# Minibinder mutants against a Clostridium DUF5666 domain-containing protein

Target, a DUF5666 domain-containing protein from Clostridium: MKMKTFLIAFLISTIAFTQIPKAIFTSNIYKQGIYDISEVLEFNATAKLLTPRNVTSLSITDSNGNQKFYKRFDTIDEIINLGTIKEGDIISIIGKGEIAITRTE

Starting binder: SNELSAAEISKLSEVGIEYAQAQLDVSMAEAKLDDSEFKGMTRSEVIKALLKNLEKDIKAYEKLAKKTGKKNDKFQVVVLKAAYKYYKSLQ

Predicted complex (target, then binder):
Amino acid sequence: MKMKTFLIAFLISTIAFTQIPKAIFTSNIYKQGIYDISEVLEFNATAKLLTPRNVTSLSITDSNGNQKFYKRFDTIDEIINLGTIKEGDIISIIGKGEIAITRTE
Amino acid sequence: SNELSAAEISKLSEVGIEYAQAQLDVSMAEAKLDDSEFKGMTRSEVIKALLKNLEKDIKAYEKLAKKTGKKNDKFQVVVLKAAYKYYKSLQ
């Protein structure tokens, strides 16, 4: 007998990160979904799991379809450098948790 | 245009495979937790459950994509179908 299925509500959205003012970084909280990056200017970012006991993964696929990043977050204590995010990248967040993505310089 | 190009389909199919791998990884990690919906299940049993869930989601998103005609809804169908194909290949 199968338990209740995991929540895959693919929240497909085009996320346009707004223009970054000089020396100001923004962060946003993301749930499970596949996010198409349409921001023209590339940026660096970090990621952190916000929700305890909610195993959640984050992956980044480049414009050619190659995975350039993968991390499964098991705890809220990890801050992980995602590297450079570019237009055409796809960020996939899978699991029940919430991930904070914070732009850096 | 609302139609996905061949290049977009190829990219989204790779995203779908990556999604499938990530979901299995997360589900297997959850299988070790006391409150897990996958508790006590083998990898094979988890894959079968994920396939069953994908069948439901694919049907739902195909209806949505047909109703709306939106590119993003068609995008979702491509991703889910690639994930389904990947899990089938593991059986």

Every structure and binding outcome here is computed, and none comes from measurement.

## 1. Gln23Phe/Glu30Trp/Asn53Ser

In binder helix 1, Gln23 rests against target Ile8 and Ile94, and Glu30 grazes target Val55 and Lys96; Asn53, in helix 2, brushes target Thr5. Computed binding goes down sharply, leaving the starting design as the incumbent. No reliable complex is predicted. The aromatic rings may crowd the interface, but no single mutation can be blamed.

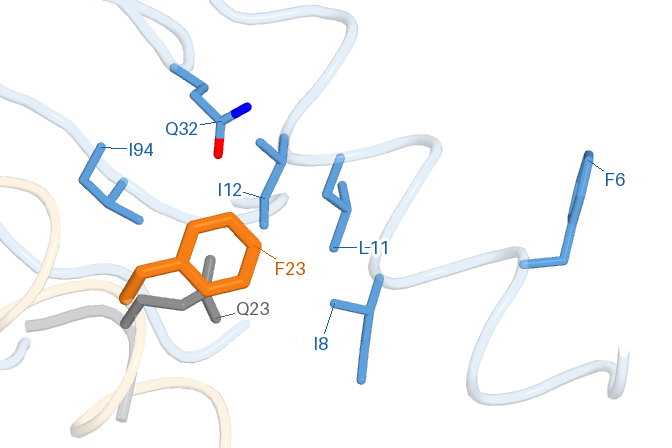
Gln23Phe, with the old side chain gray, the new one orange, and target residues including Ile8 and Ile94 blue. Only one of the repeated predictions is pictured each time, with dashes for its possible hydrogen bonds; only those that persist from model to model count as bonds in the text.

## 2. Glu14Ala

Binder Glu14, in helix 1, lies against target loop residue Gly65. The mutant is superior by the score and becomes the incumbent. Alanine keeps this contact while the binder shifts. A long acidic side chain seems unnecessary here, although the contacts do not explain the gain.

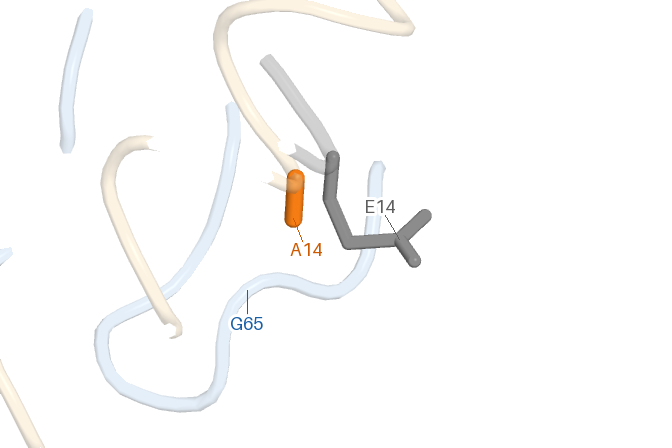
Glu14Ala beside target Gly65.

## 3. Ala22Leu

Ala22, in binder helix 1, meets target strand residues Tyr70 and Ile94. Leucine is expected to reduce affinity greatly. The mutant cannot be placed on the target with confidence, suggesting that a space suited to a methyl group is too small for leucine.

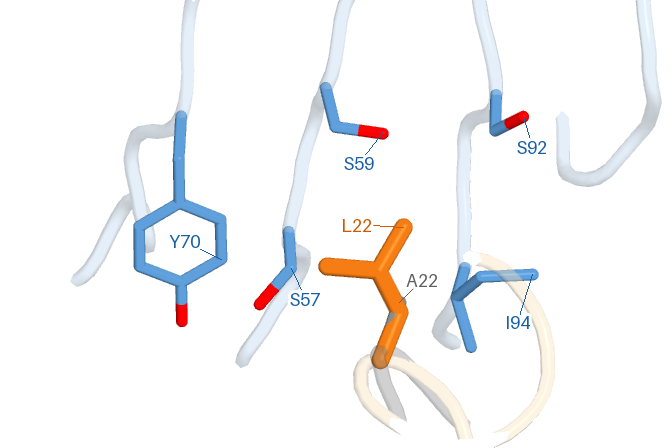
Ala22Leu with target Ser57, Tyr70 and Ile94.

## 4. Gln23Gly/Val26Ala/Leu54Asp

On the incumbent's helix 1, Gln23 contacts target Phe10 and Ile94, and Val26 contacts target Val55; Leu54, in helix 2, skims target Leu11. The mutant is far inferior by the score, and its placement is uncertain. Lost packing, a helix loosened by glycine, or a charge replacing a hydrophobic residue could each contribute.

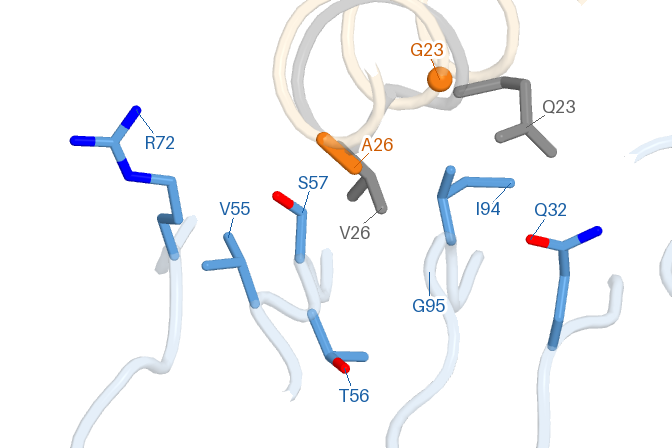
Val26Ala and Gln23Gly with target Val55, Thr56 and Ile94.

## 5. Ala22Trp

Tryptophan replaces binder Ala22, which faces target Tyr70 and Ile94. Computed binding goes down steeply. As with leucine, no dependable pose emerges, consistent with the helix lying too close to the target strands to admit a large side chain.

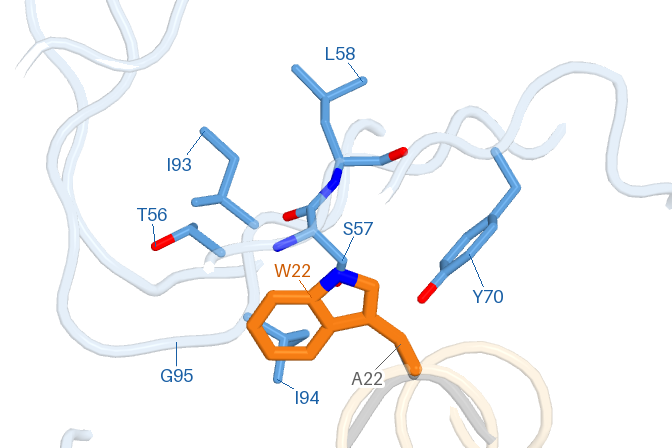
Ala22Trp laid onto the earlier design's pose, with target Ser57, Tyr70 and Ile94.

## 6. Phe75Arg

Phe75, in binder helix 3, leans on target Phe17. This mutation is expected to enhance affinity and joins Glu14Ala in the incumbent. In a shifted pose, arginine keeps that contact and forms a salt bridge with target Asp36. Its long stem probably supplies packing while its positive tip complements the acid.

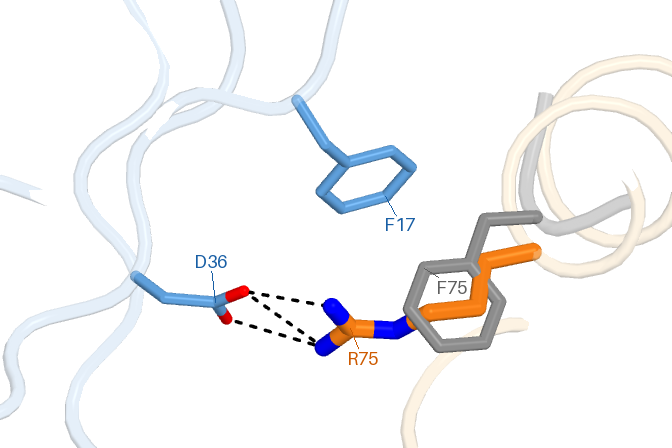
Phe75Arg with target Phe17 and Asp36.

## 7. Ala49Phe

Binder Ala49, in helix 2, has only glancing contact with target Ile8. Computed binding is essentially unchanged, so the incumbent stays. The pose moves, but the ring finds no lasting target partner, which may explain why its extra hydrophobic surface adds nothing.

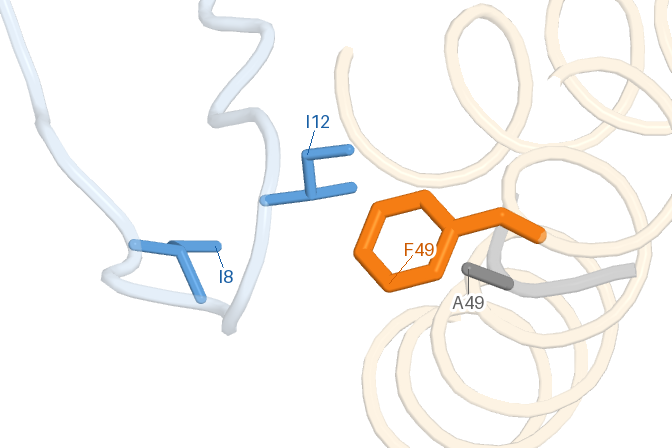
Ala49Phe with target Ile8 and Ile12.

## 8. Lys11Glu/Glu18Leu/Leu50Lys

In binder helix 1, Lys11 touches target Ser63 and Ile90 and hydrogen-bonds to the Gly88 backbone. Binder Glu18 hydrogen-bonds to target Thr61 and the Gln67 backbone, while Leu50, in helix 2, grazes target Ile8 and Ile12. By the score, the mutant is markedly inferior.

Binder Glu11 and Leu18 keep the packing but lose the hydrogen bonds, and Lys50 has no stable target contact. The pose shifts, and binder Val26 leaves target Thr56. The missing hydrogen bonds are a plausible cause, though the mutations are not tested separately.

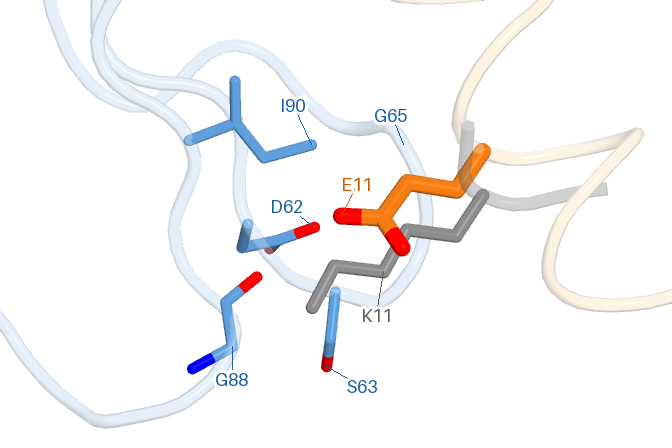
Lys11Glu with target Ser63, Gly88 and Ile90.

## 9. Leu12Tyr/Tyr19Leu/Asp25Glu

Along binder helix 1, Leu12 contacts target Phe17, and Tyr19 contacts target Ile15 and Ile94. Binder Asp25 makes a hydrogen bond to target Tyr70 and a salt bridge to Arg72. Together, the mutations are expected to reduce affinity substantially.

Tyr12 adds target Ile90 and a hydrogen bond to Asp36, Leu19 adds target Ile34 and Ser92, and Glu25 keeps both polar links. However, binder Val15, Ala22 and Val26 lose target Ile34, Tyr70 and Thr56, respectively. The local gains may come at the expense of the whole helix's fit.

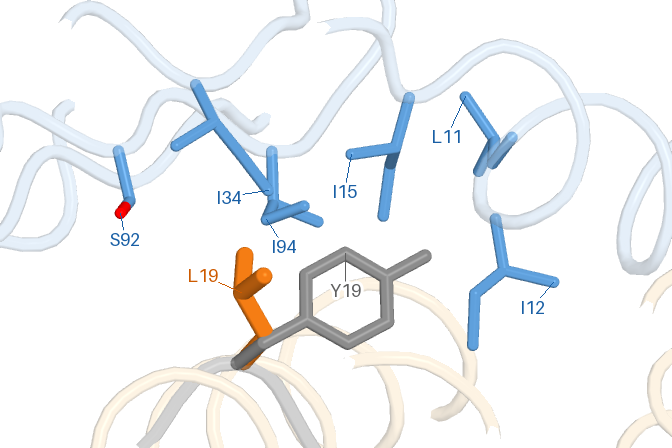
Tyr19Leu with target Ile15, Ile34, Ser92 and Ile94.

## 10. Val15Phe

Val15, in binder helix 1, sits against target strand residues Ile34 and Thr61. With phenylalanine, computed binding goes far down. The ring also reaches target Ile90 and Ser92, but binder Ala14 loses target Gly65, and binder Lys11 gives up target Gly88 and Ile90 for Asn64 and the Ser63 backbone. Although binder Val26 gains target Ile94, the added bulk appears to unseat neighboring residues.

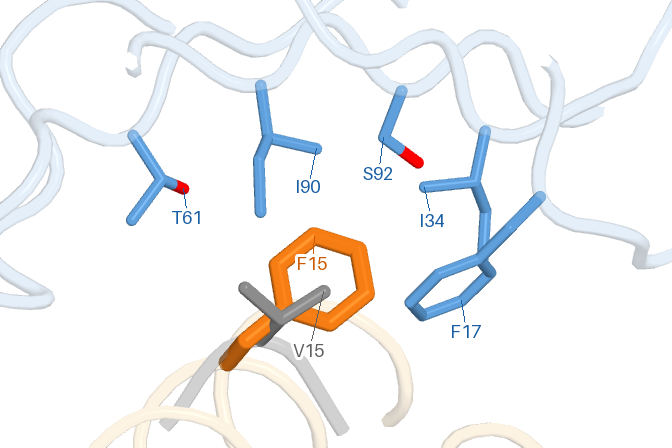
Val15Phe with target Ile34, Thr61, Ile90 and Ser92.

## 11. Asp57Val

Binder Asp57, in helix 2, contacts target Ser13. The mutant is inferior by the score. Valine loses this contact and only brushes target Ile12, so a polar side chain may better suit the position beside serine.

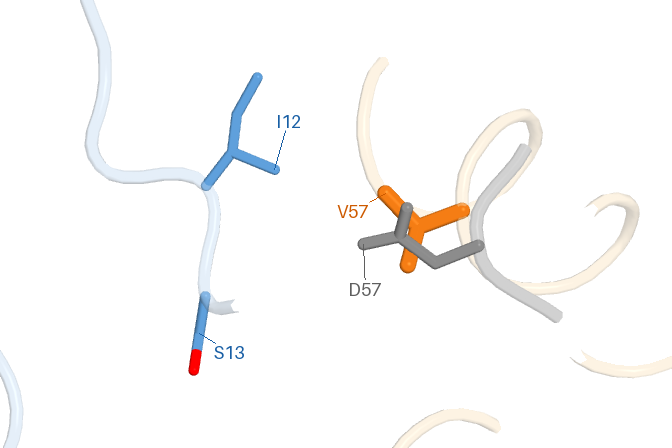
Asp57Val with target Ile12 and Ser13.

## 12. Phe38Tyr

Phe38, in a binder loop, rests on target Leu7 and Ile8. Predicted affinity stays about level, and the mutation is not kept. Tyrosine merely skims target Thr5, while binder Val79 gains target Ile34. These changes may offset each other, or the loop contacts may matter little.

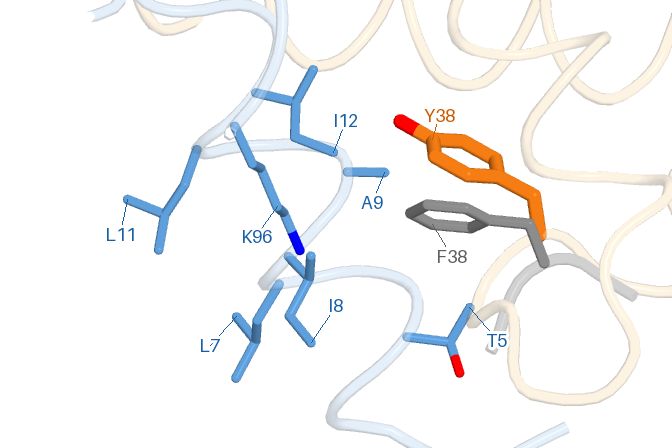
Phe38Tyr with target Thr5, Leu7 and Ile8.

## 13. Glu18Gln/Leu50His/Leu80Met

Binder Glu18 hydrogen-bonds to target Thr61 and the Gln67 backbone. Binder Leu50 lightly touches target Ile8 and Ile12, and Leu80, in helix 3, grazes the latter. Computed binding goes up, and all three mutations enter the incumbent.

Gln18 keeps the bond to target Thr61, lies against Gln67 and now bonds to the Gly65 backbone; neither His50 nor Met80 holds a target contact. In the shifted pose, binder Tyr19 gains target Ile34, Val26 trades target Thr56 for Arg72, and Ala22 loses target Ile94. An amide can donate hydrogen bonds as well as accept them, which may suit this target loop, but glutamine's contribution is not isolated.

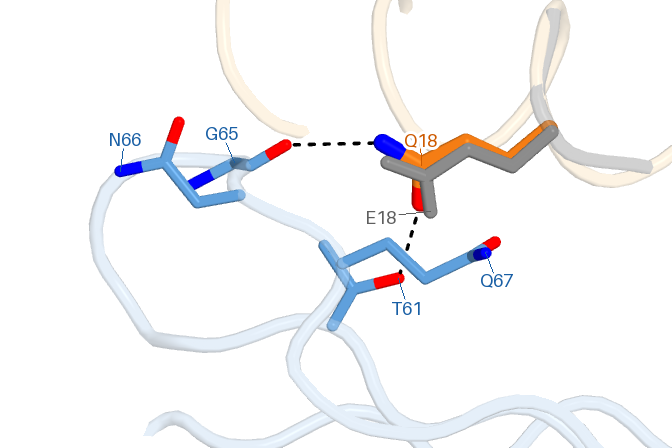
Glu18Gln with target Thr61, Gly65 and Gln67.

## 14. Gln18Leu/Asp25Phe/Glu30Tyr

On binder helix 1, Gln18 bonds to target Thr61 and Gly65, Asp25 pairs with target Tyr70 and Arg72, and Glu30 touches target Val55. The combination is expected to reduce affinity severely. No trustworthy pose results, possibly because leucine and phenylalanine cannot replace the polar links at positions 18 and 25.

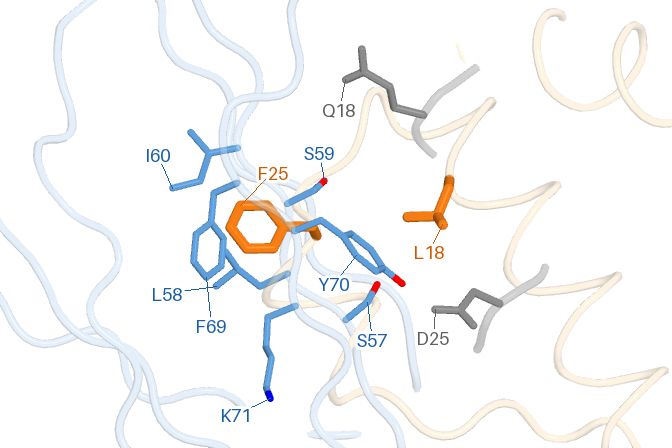
Asp25Phe and Gln18Leu laid onto the earlier design's pose, with target Ser57, Ser59 and Tyr70.

## 15. Val26His/Arg75Asn/Gln76Ile

Binder Val26 nestles against target Val55, Ser57 and Arg72. In binder helix 3, Arg75 pairs with target Asp36, while Gln76 has no consistent target partner. This mutant is much inferior by the score.

The binder moves, His26 meets target Val55, Ile94 and Gly95, Asn75 loses the salt bridge, and Ile76 reaches target Phe10. Binder Asp25 also loses its bond to target Tyr70, and Ala29 leaves target Val55. Both the missing charge pair and a poorer helix fit may contribute.

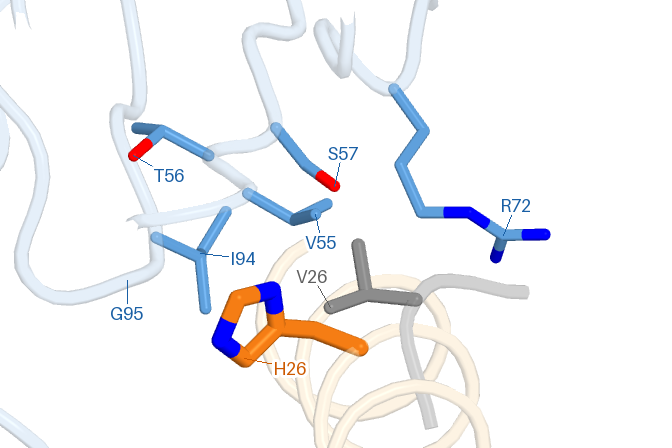
Val26His with target Val55, Arg72, Ile94 and Gly95.

## 16. Ala22Ile/Gln23Val/Ala29Glu

In binder helix 1, Ala22 contacts target Tyr70, Gln23 contacts target Ile94, and Ala29 contacts target Val55 and Arg72. Computed binding goes down, and the incumbent stands.

In an altered pose, Ile22 adds target Ile94, Val23 and Tyr19 reach target Phe10, and Glu29 forms a salt bridge with target Arg72. Binder Asp25 loses both polar links, and Val26 leaves target Ser57. Glu29 may compete with Asp25 for the arginine, while isoleucine may push the helix aside.

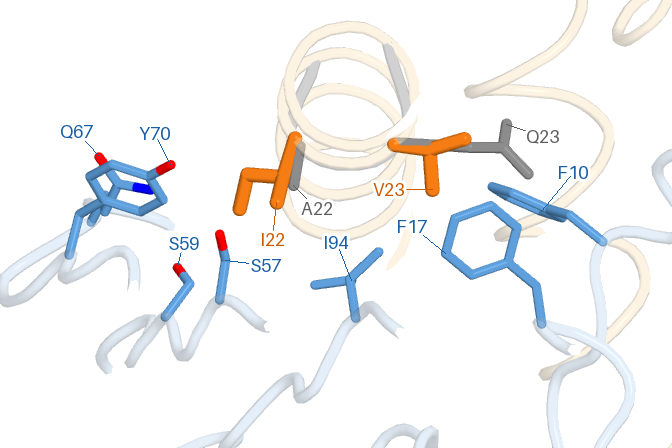
Ala22Ile and Gln23Val, with the old binder laid onto the new pose, near target Phe10, Tyr70 and Ile94.

## Final design and target preferences

The best design carries Glu14Ala/Glu18Gln/Leu50His/Phe75Arg/Leu80Met and is far superior to the start by the score, with a confidently predicted interface.

Final binder: SNELSAAEISKLSAVGIQYAQAQLDVSMAEAKLDDSEFKGMTRSEVIKAHLKNLEKDIKAYEKLAKKTGKKNDKRQVVVMKAAYKYYKSLQ

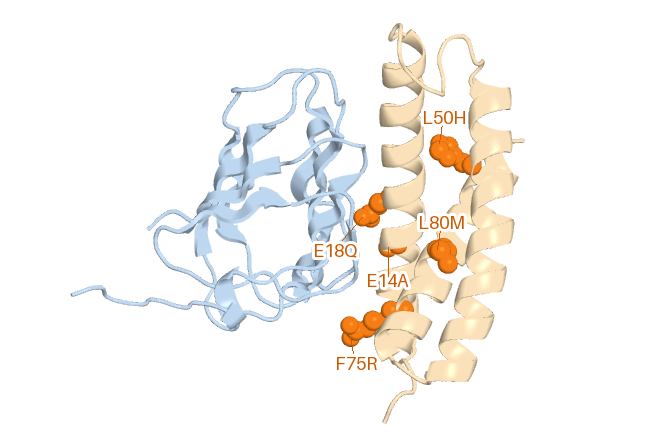
The final complex, with the target pale blue, the binder pale orange, and side chains that differ from the start as orange spheres.

The predictions favor a binder whose helix 1 lies close against the target strands, held by polar contacts along its length. Binder Lys11 bonds to the target Gly88 backbone, Gln18 to target Thr61 and Gly65, and Asp25 to target Tyr70 and Arg72. From helix 3, Arg75 supplies a positive charge opposite target Asp36.

Around these anchors, the favored binder side chains are mostly compact: alanine at 14, 22 and 29 and valine at 15 and 26, with Tyr19 and Gln23 covering target Ile94. The clearest thing to avoid is added bulk at 15 or 22. Combined mutants also argue, less directly, against removing the polar anchors or placing a rival acid at 29. Extra contacts tend to bring no predicted benefit when they displace those already seating the helix.